# Mutations in a minibinder against a nuclear transport factor 2 family protein

The target is a nuclear transport factor 2 family protein from Flavobacterium.

Target sequence: MNPHEQLIEEFYAAFSAHEAETMASCYHPEIAFSDPAFGTLHGKDASDMWRMLLHRSKGKLHIEFSDIKADQQCGSAKWIARYEFSKTGRQVTNEVTANFVFKDGLIIGHKDDFDFGKWASQAFGFTGWLIGNTAFFKNKVRNQALASLKHWQNQNSTP

Starting binder: MWFGPDPDPEDAKPNALFYLDVKKLTLQVILALLQAFPGSKRIDYLIRRTKQRIKDVERQIKIVEAL

The two are predicted to dock like this:
């Protein structure tokens, strides 16, 4: 396993072990992260998103990962998250494809892709099936996800 | 990936508004579907009921916004 593949493995092993600071240590300070829910997050915002998610999971998040591949410039992996969605209590199994870019032995680019409509159907049931692919619903989710991150950061900011 | 709104008490208002907005959109889509297939007393009843449920959600949103 080359060093970039080892870095991706370290990231997901830390994710599976709920070790947010180890995940953050895999990121370059100029990291750009994106996924369908949060959009694009830069620098500390990206690391804080993982800190928030792991803290809120209360140890109930299960992560599996596979298909780690990387070269000198780019990498990829597949991972699966299993968790209970907040207020609905519905079980979610989210299948994610991750793509990475490296600089100075660290992850400087990280893009997660997943089927948003499938996710919404799992998280919200019939409602998610009906409206989950509408632009309105996608925008509401993004705005709420970003607001949650900002609120968490305000509560957990270092002096 | 996102687990849904944080249950933190300081987020109670934006969390409630989020779920009310989702409920309102769901009812609006249901109403549009019912209105596309007119012609029965049952569909007319469901249209009236759905309109009332939308008004109830709109009232709830105003109450929460005022808190």
């Amino acid at each position: 396993m080359n060093p970039h593949e080892q870095l991706i493995e370290e990231f997901y092993a830390a994710f599976s072990a709920h070790e947010a600071e180890t995940m953050a240590s895999c990121y370059h300070p100029e990291i750009a992260f994106s996924d369908p829910a949060f959009g694009t997050l830069h620098g500390k915002d990206a690391s804080d998103m993982w800190r928030m998610l792991l803290h809120r999971s209360k140890g109930k998040l299960h992560i599996e990962f596979s298909d780690i591949k990387a070269d000198q410039q780019c990498g990829s992996a597949k991972w699966i998250a299993r968790y209970e969605f907040s207020k609905t209590g519905r079980q979610v199994t989210n299948e994610v494809t991750a793509n990475f870019v490296f600089k100075d032995g660290l992850i400087i680019g990280h893009k997660d892709d997943f089927d948003f409509g499938k996710w919404a159907s799992q998280a919200f049931g019939f409602t998610g099936w009906l409206i989950g692919n509408t632009a309105f619903f996608k925008n509401k989710v993004r705005n709420q996800a970003l607001a949650s991150l900002k609120h968490w950061q305000n509560q957990n900011s270092t002096p | 990936m996102w687990f849904g709104p944080d249950p933190d008490p300081e987020d109670a208002k934006p969390n409630a508004l989020f779920y009310l907005d989702v409920k309102k959109l769901t009812l609006q889509v249901i109403l549009a579907l019912l209105q596309a297939f007119p012609g029965s007393k049952r569909i007319d009843y469901l249209i009236r009921r759905t309109k009332q449920r939308i008004k109830d959600v709109e009232r709830q949103i105003k109450i929460v916004e005022a808190l």

All structures and binding effects here are computed from modelled interfaces, not measured.

## P5A

In the starting binder, our first reference, loop residue P5 rests against target Q144 and hydrogen-bonds through its backbone to target S86. Would P5A help or hurt the interaction?

It is predicted to hurt. The variant cannot be placed reliably on the target, so its contacts are unknown. Proline's rigid ring may help shape the loop, and P5 stays.

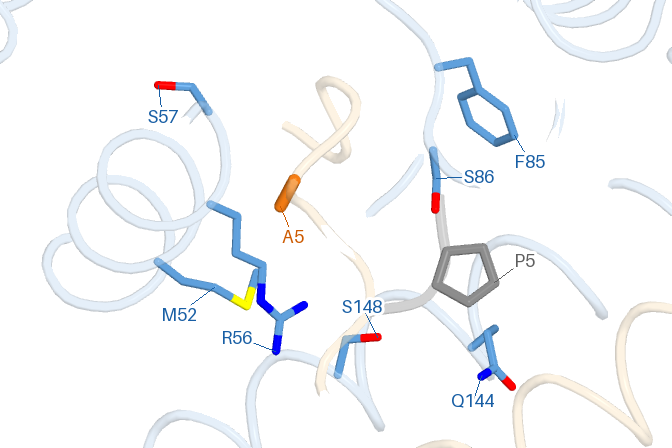
P5A laid onto the reference pose near target S86 and Q144, with the old side chain gray, the new one orange and target residues blue. Only one of the repeated predictions is pictured each time, with dashes for its possible hydrogen bonds; the text goes by what most predictions agree on, which may be fewer bonds.

## D8S

Binder loop residue D8 hydrogen-bonds to Q155 on a target helix. Does D8S leave binding intact?

Yes, predicted binding is essentially untouched. Serine only grazes target H151, while binder E10 takes up a bond to Q155, which may compensate. The reference keeps D8.

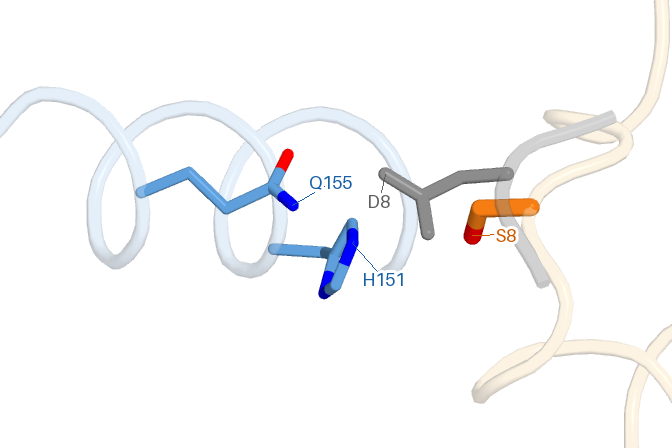
D8S beside target H151 and Q155.

## D11E

Binder loop residue D11 lies against H151 on a target helix. Does D11E improve binding, or is it a liability?

It improves predicted binding. Glutamate keeps the contact and adds a hydrogen bond to H151, probably because its extra methylene gives it more reach. This variant becomes the reference.

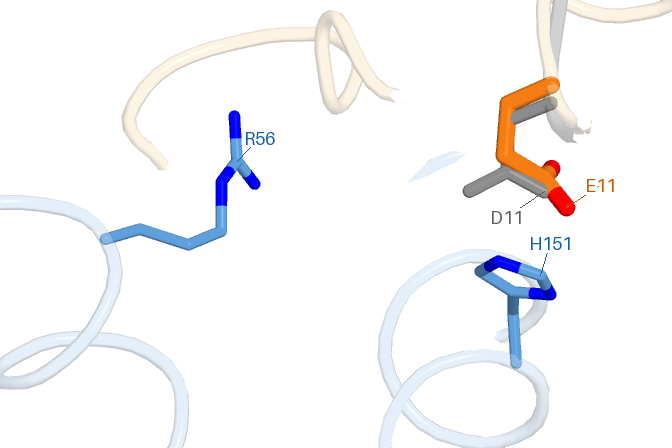
D11E with target R56 and H151.

## F3L

F3, in the binder's loop, sits among target L53, S57, L61 and Y83, and shares a backbone hydrogen bond with target S86. How does F3L rate as a modification?

Beneficial, the prediction suggests. Leucine keeps the backbone bond and trades contact with L61 for target R56. A smaller aliphatic side chain may fit this site more comfortably. F3L joins the reference.

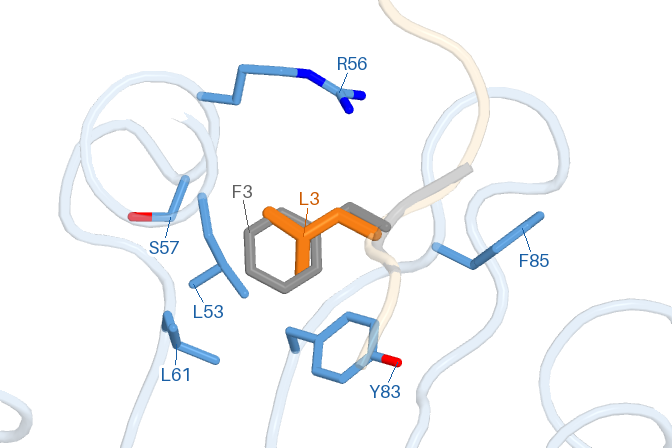
F3L among target L53, R56, S57, L61 and Y83.

## Y19D

Y19, on the binder's first helix, leans against target K87. What is the impact of Y19D on binding strength?

Computed binding strength decreases. Aspartate forms a salt bridge with K87, but binder L3, G4 and P5 lose their contacts with target R56. Those losses, or the cost of stripping water from a carboxylate, may outweigh the new pairing. Y19 stays.

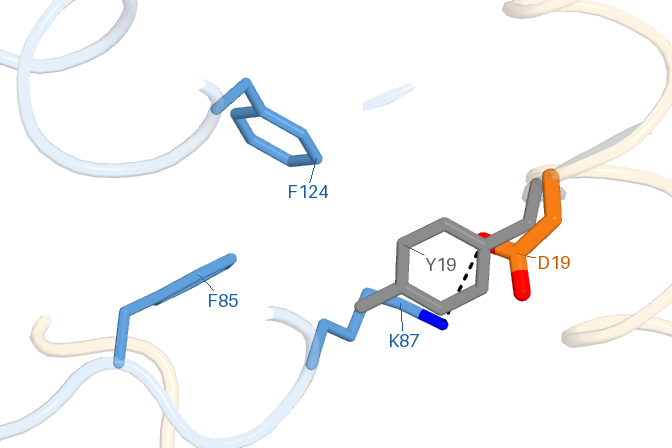
Y19D near target F85, K87 and F124.

## G4K

The backbone of binder loop residue G4 hydrogen-bonds to target R56. Would G4K help or hurt?

It hurts predicted binding badly, and no reliable pose emerges to show why. The loop may need glycine's small size or backbone freedom, and a positive charge near R56 could add to the cost. G4 stays.

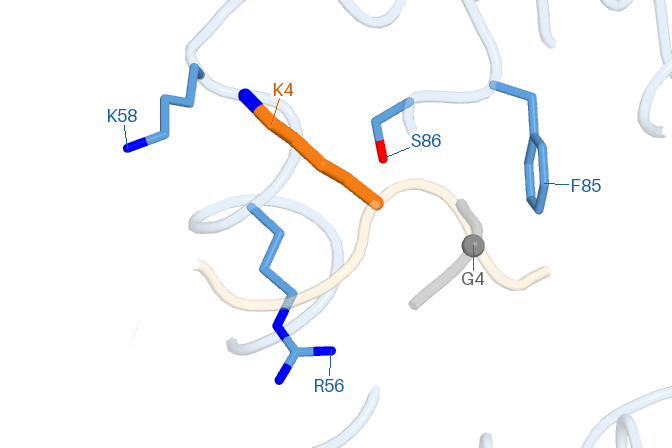
G4K near target R56, K58, F85 and S86.

## E11D

Binder E11 both touches and hydrogen-bonds to target H151. Does E11D, a return to the starting residue, leave binding intact?

No, it impairs modelled binding. Aspartate still touches H151 but loses the hydrogen bond, again suggesting that reach matters at this loop position. The reference keeps E11.

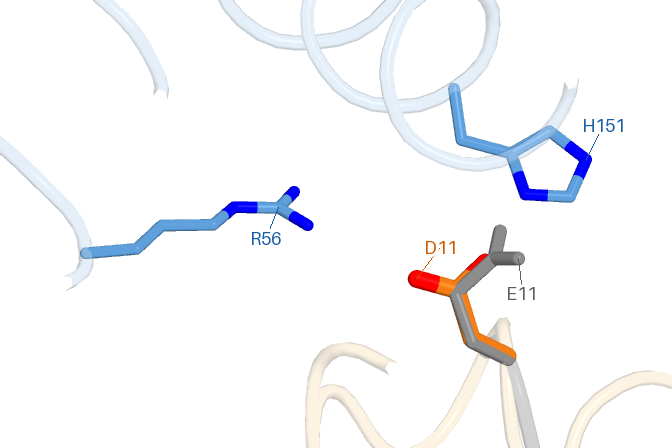
E11D with target R56 and H151.

## L25Y

L25, on the binder's first helix, meets a hydrophobic patch of target I131, F136 and F137. Does L25Y improve binding, or is it a liability?

It improves predicted binding greatly. Tyrosine keeps I131 and F136 and touches target T134 in place of F137. Its broad ring probably covers this surface better than leucine does. L25Y is carried forward.

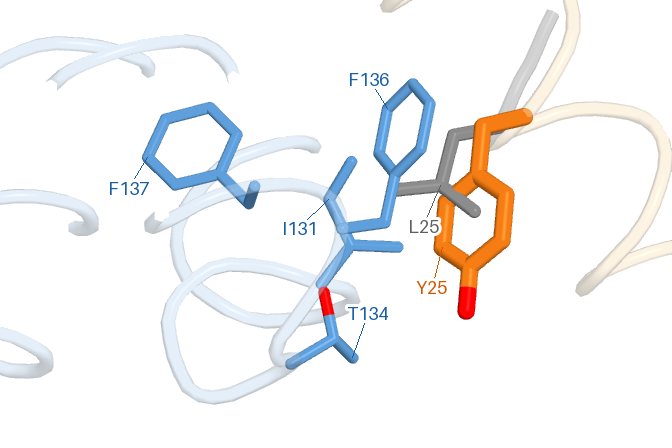
L25Y against target I131, T134, F136 and F137.

## G4Y

Binder G4 has no side chain and holds target R56 through the loop backbone. How does G4Y rate?

Harmful, by prediction. Tyrosine only brushes target S86, and neighboring binder L3 loses both its backbone bond to S86 and its contact with R56. The added bulk seems to disturb the loop's fit, so G4 stays.

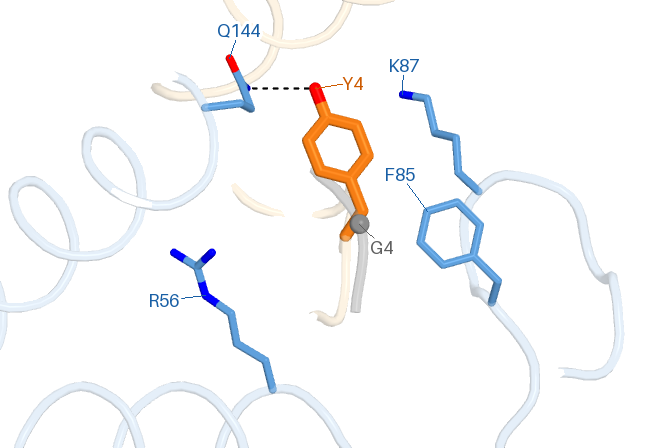
G4Y near target R56, F85, K87 and Q144.

## L33Q

L33, on the binder's first helix, makes only glancing contact with target L130. What does L33Q do to binding strength?

Predicted strength is about the same. Glutamine touches L130 just as lightly, suggesting that this edge position contributes little. The reference keeps L33.

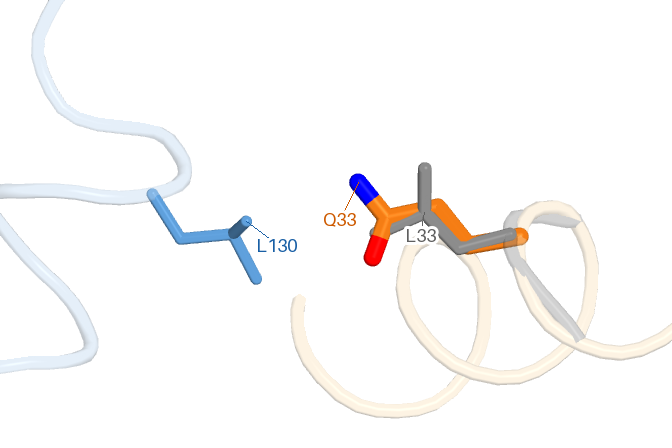
L33Q beside target L130.

## D8N

In the current reference, binder loop residue D8 hydrogen-bonds to target H151 and Q155. Would D8N help or hurt?

Neither, really, in the prediction. Asparagine only skims target R56 and H151. Binder residues 3 to 5 let go of R56, but binder D6 and E11 form salt bridges with it and E10 bonds to H151, which may even things out. D8 stays.

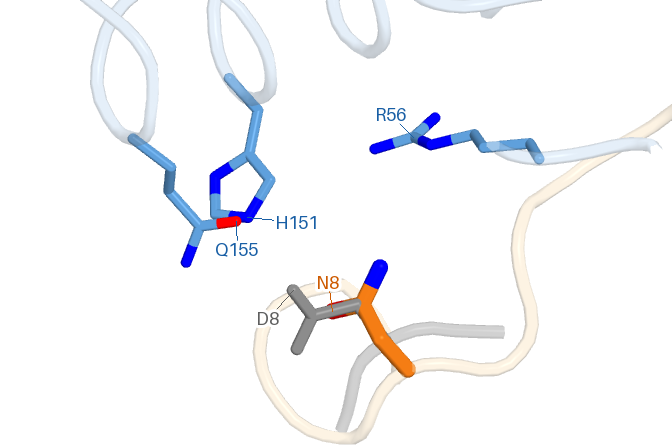
D8N with target R56, H151 and Q155.

## D6T

Binder loop residue D6 rests against target R56. Does D6T leave binding intact?

Yes, computed binding hardly changes. Threonine also rests against R56. Binder E11 gains a salt bridge to R56 and a hydrogen bond to target S148, perhaps offsetting the R56 contacts lost by binder residues 3 to 5. D6 stays.

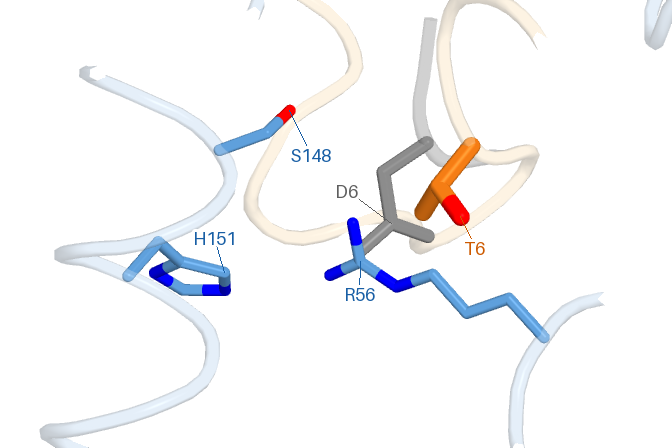
D6T near target R56, S148 and H151.

## E11M

Binder E11 reaches from the loop to lie against target H151 and hydrogen-bond with it. Does E11M improve binding, or is it a liability?

It is predicted to improve binding. Methionine gives up the hydrogen bond but contacts both H151 and target A147. Taken with aspartate and glutamate, this suggests that length and nonpolar contact matter more here than the bond itself. M11 enters the reference.

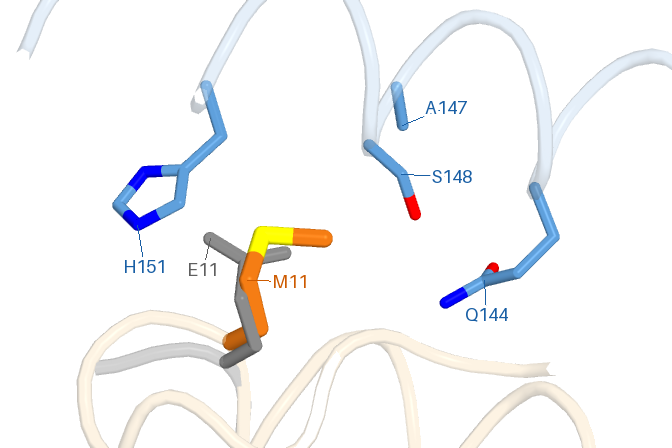
E11M beside target Q144, A147, S148 and H151.

## L3I

Binder loop residue L3 nestles among target L53, R56, S57 and Y83, its backbone bonded to that of target S86. How does L3I rate?

Most likely neutral, going by the prediction. Isoleucine makes the same contacts, so the site appears to accept either branching pattern. The reference keeps L3.

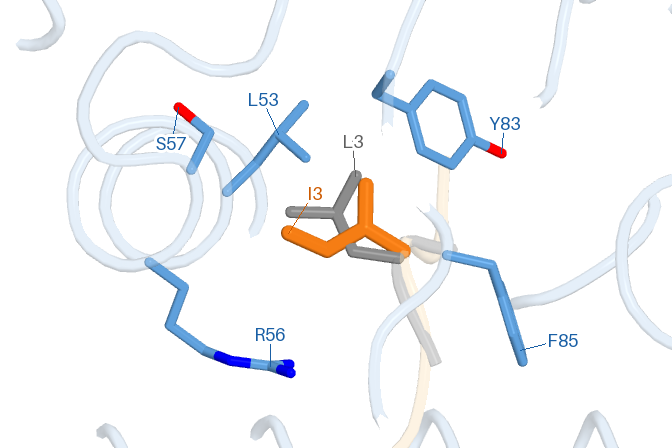
L3I among target L53, R56, S57 and Y83.

## G4D

Binder G4 still makes its backbone hydrogen bond to the positively charged target R56. What is the impact of G4D on binding strength?

Predicted strength decreases. Aspartate forms a salt bridge with R56, but binder L3 and P5 lose their backbone bonds to target S86. Positive, aromatic and negative replacements all fare worse, which suggests that the loop's shape depends on glycine. G4 stays.

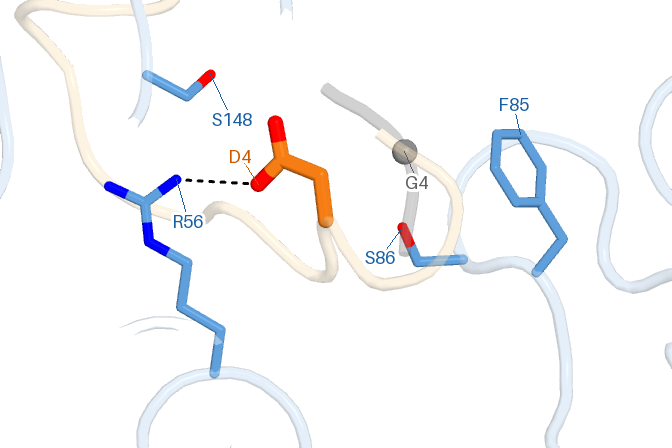
G4D near target R56, F85, S86 and S148.

## Y25F

Y25, on the binder's first helix, covers target I131, T134 and F136. Would Y25F, which removes its hydroxyl, help or hurt?

Neither, as modelled. Phenylalanine covers the same residues, so the advantage over leucine probably comes from the aromatic ring. The reference keeps Y25.

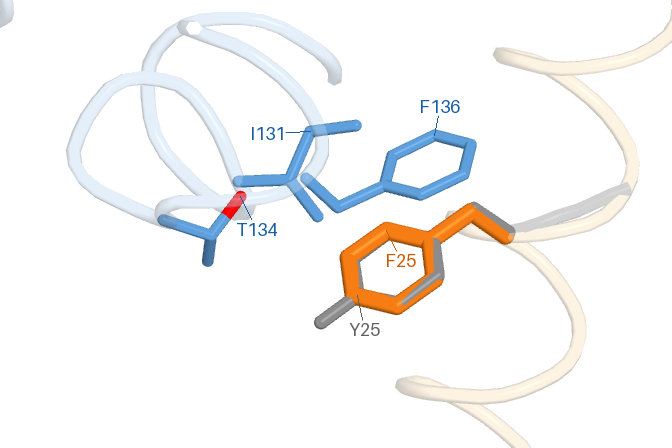
Y25F against target I131, T134 and F136.

## Y19S

Binder helix residue Y19 now only grazes target S86 and F124. Does Y19S leave binding intact?

Yes, predicted binding is essentially unchanged, although serine makes no lasting target contact. The ring appears dispensable here, so the earlier penalty for Y19D may stem from aspartate itself. Y19 stays.

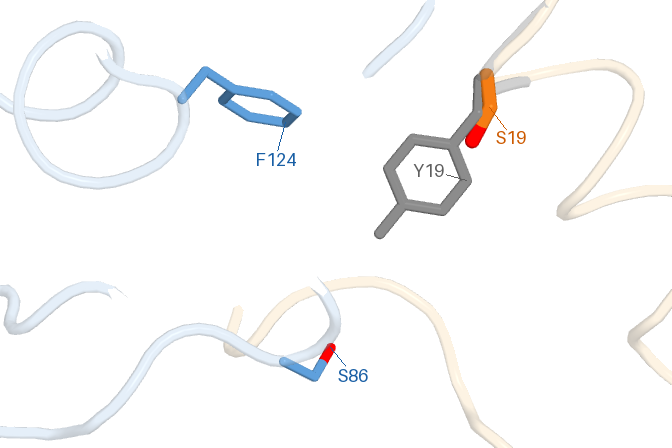
Y19S near target S86 and F124.

## The best design

The best design combines F3L, D11M (by way of E11) and L25Y. It is predicted to bind far better than the starting binder, and its interface is modelled with confidence.

Final sequence: MWLGPDPDPEMAKPNALFYLDVKKYTLQVILALLQAFPGSKRIDYLIRRTKQRIKDVERQIKIVEAL

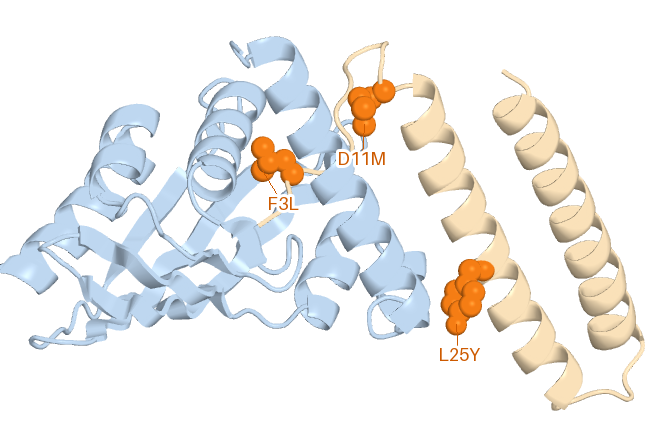
The whole final complex, with the target pale blue, the binder pale orange and the side chains of F3L, D11M and L25Y as orange spheres.

## What this target wants from a binder

The predictions favor a closely fitted N-terminal loop with hydrophobic anchors. Binder M1 contacts target L53, L61, W79, A81 and Y83, while binder W2 contacts target F38, F85, W119, V141, Q144 and A145, though no variant tests either anchor. Position 3 does better with leucine or isoleucine than with phenylalanine. Glycine at 4 and proline at 5 are favored, probably because they support backbone bonds to target R56 and S86.

Farther along, the predictions favor a long side chain at binder position 11, with methionine against target A147 and H151 the best of those tried. The largest gain comes from an aromatic ring at position 25, over target I131, T134 and F136. Binder F18, V22 and V29 extend the helix's hydrophobic face, while binder N15 and D21 pair with target Q144 and K140, respectively. These helix contacts are also untested by mutation.

Binder positions 6, 8 and 33 tolerate the polar replacements tried, and position 19 tolerates serine. The predictions argue against replacing G4, putting alanine at 5, or placing aspartate at 11 or 19. They also caution against judging a mutation by a new salt bridge alone, since the loop's backbone bonds can be lost in the exchange.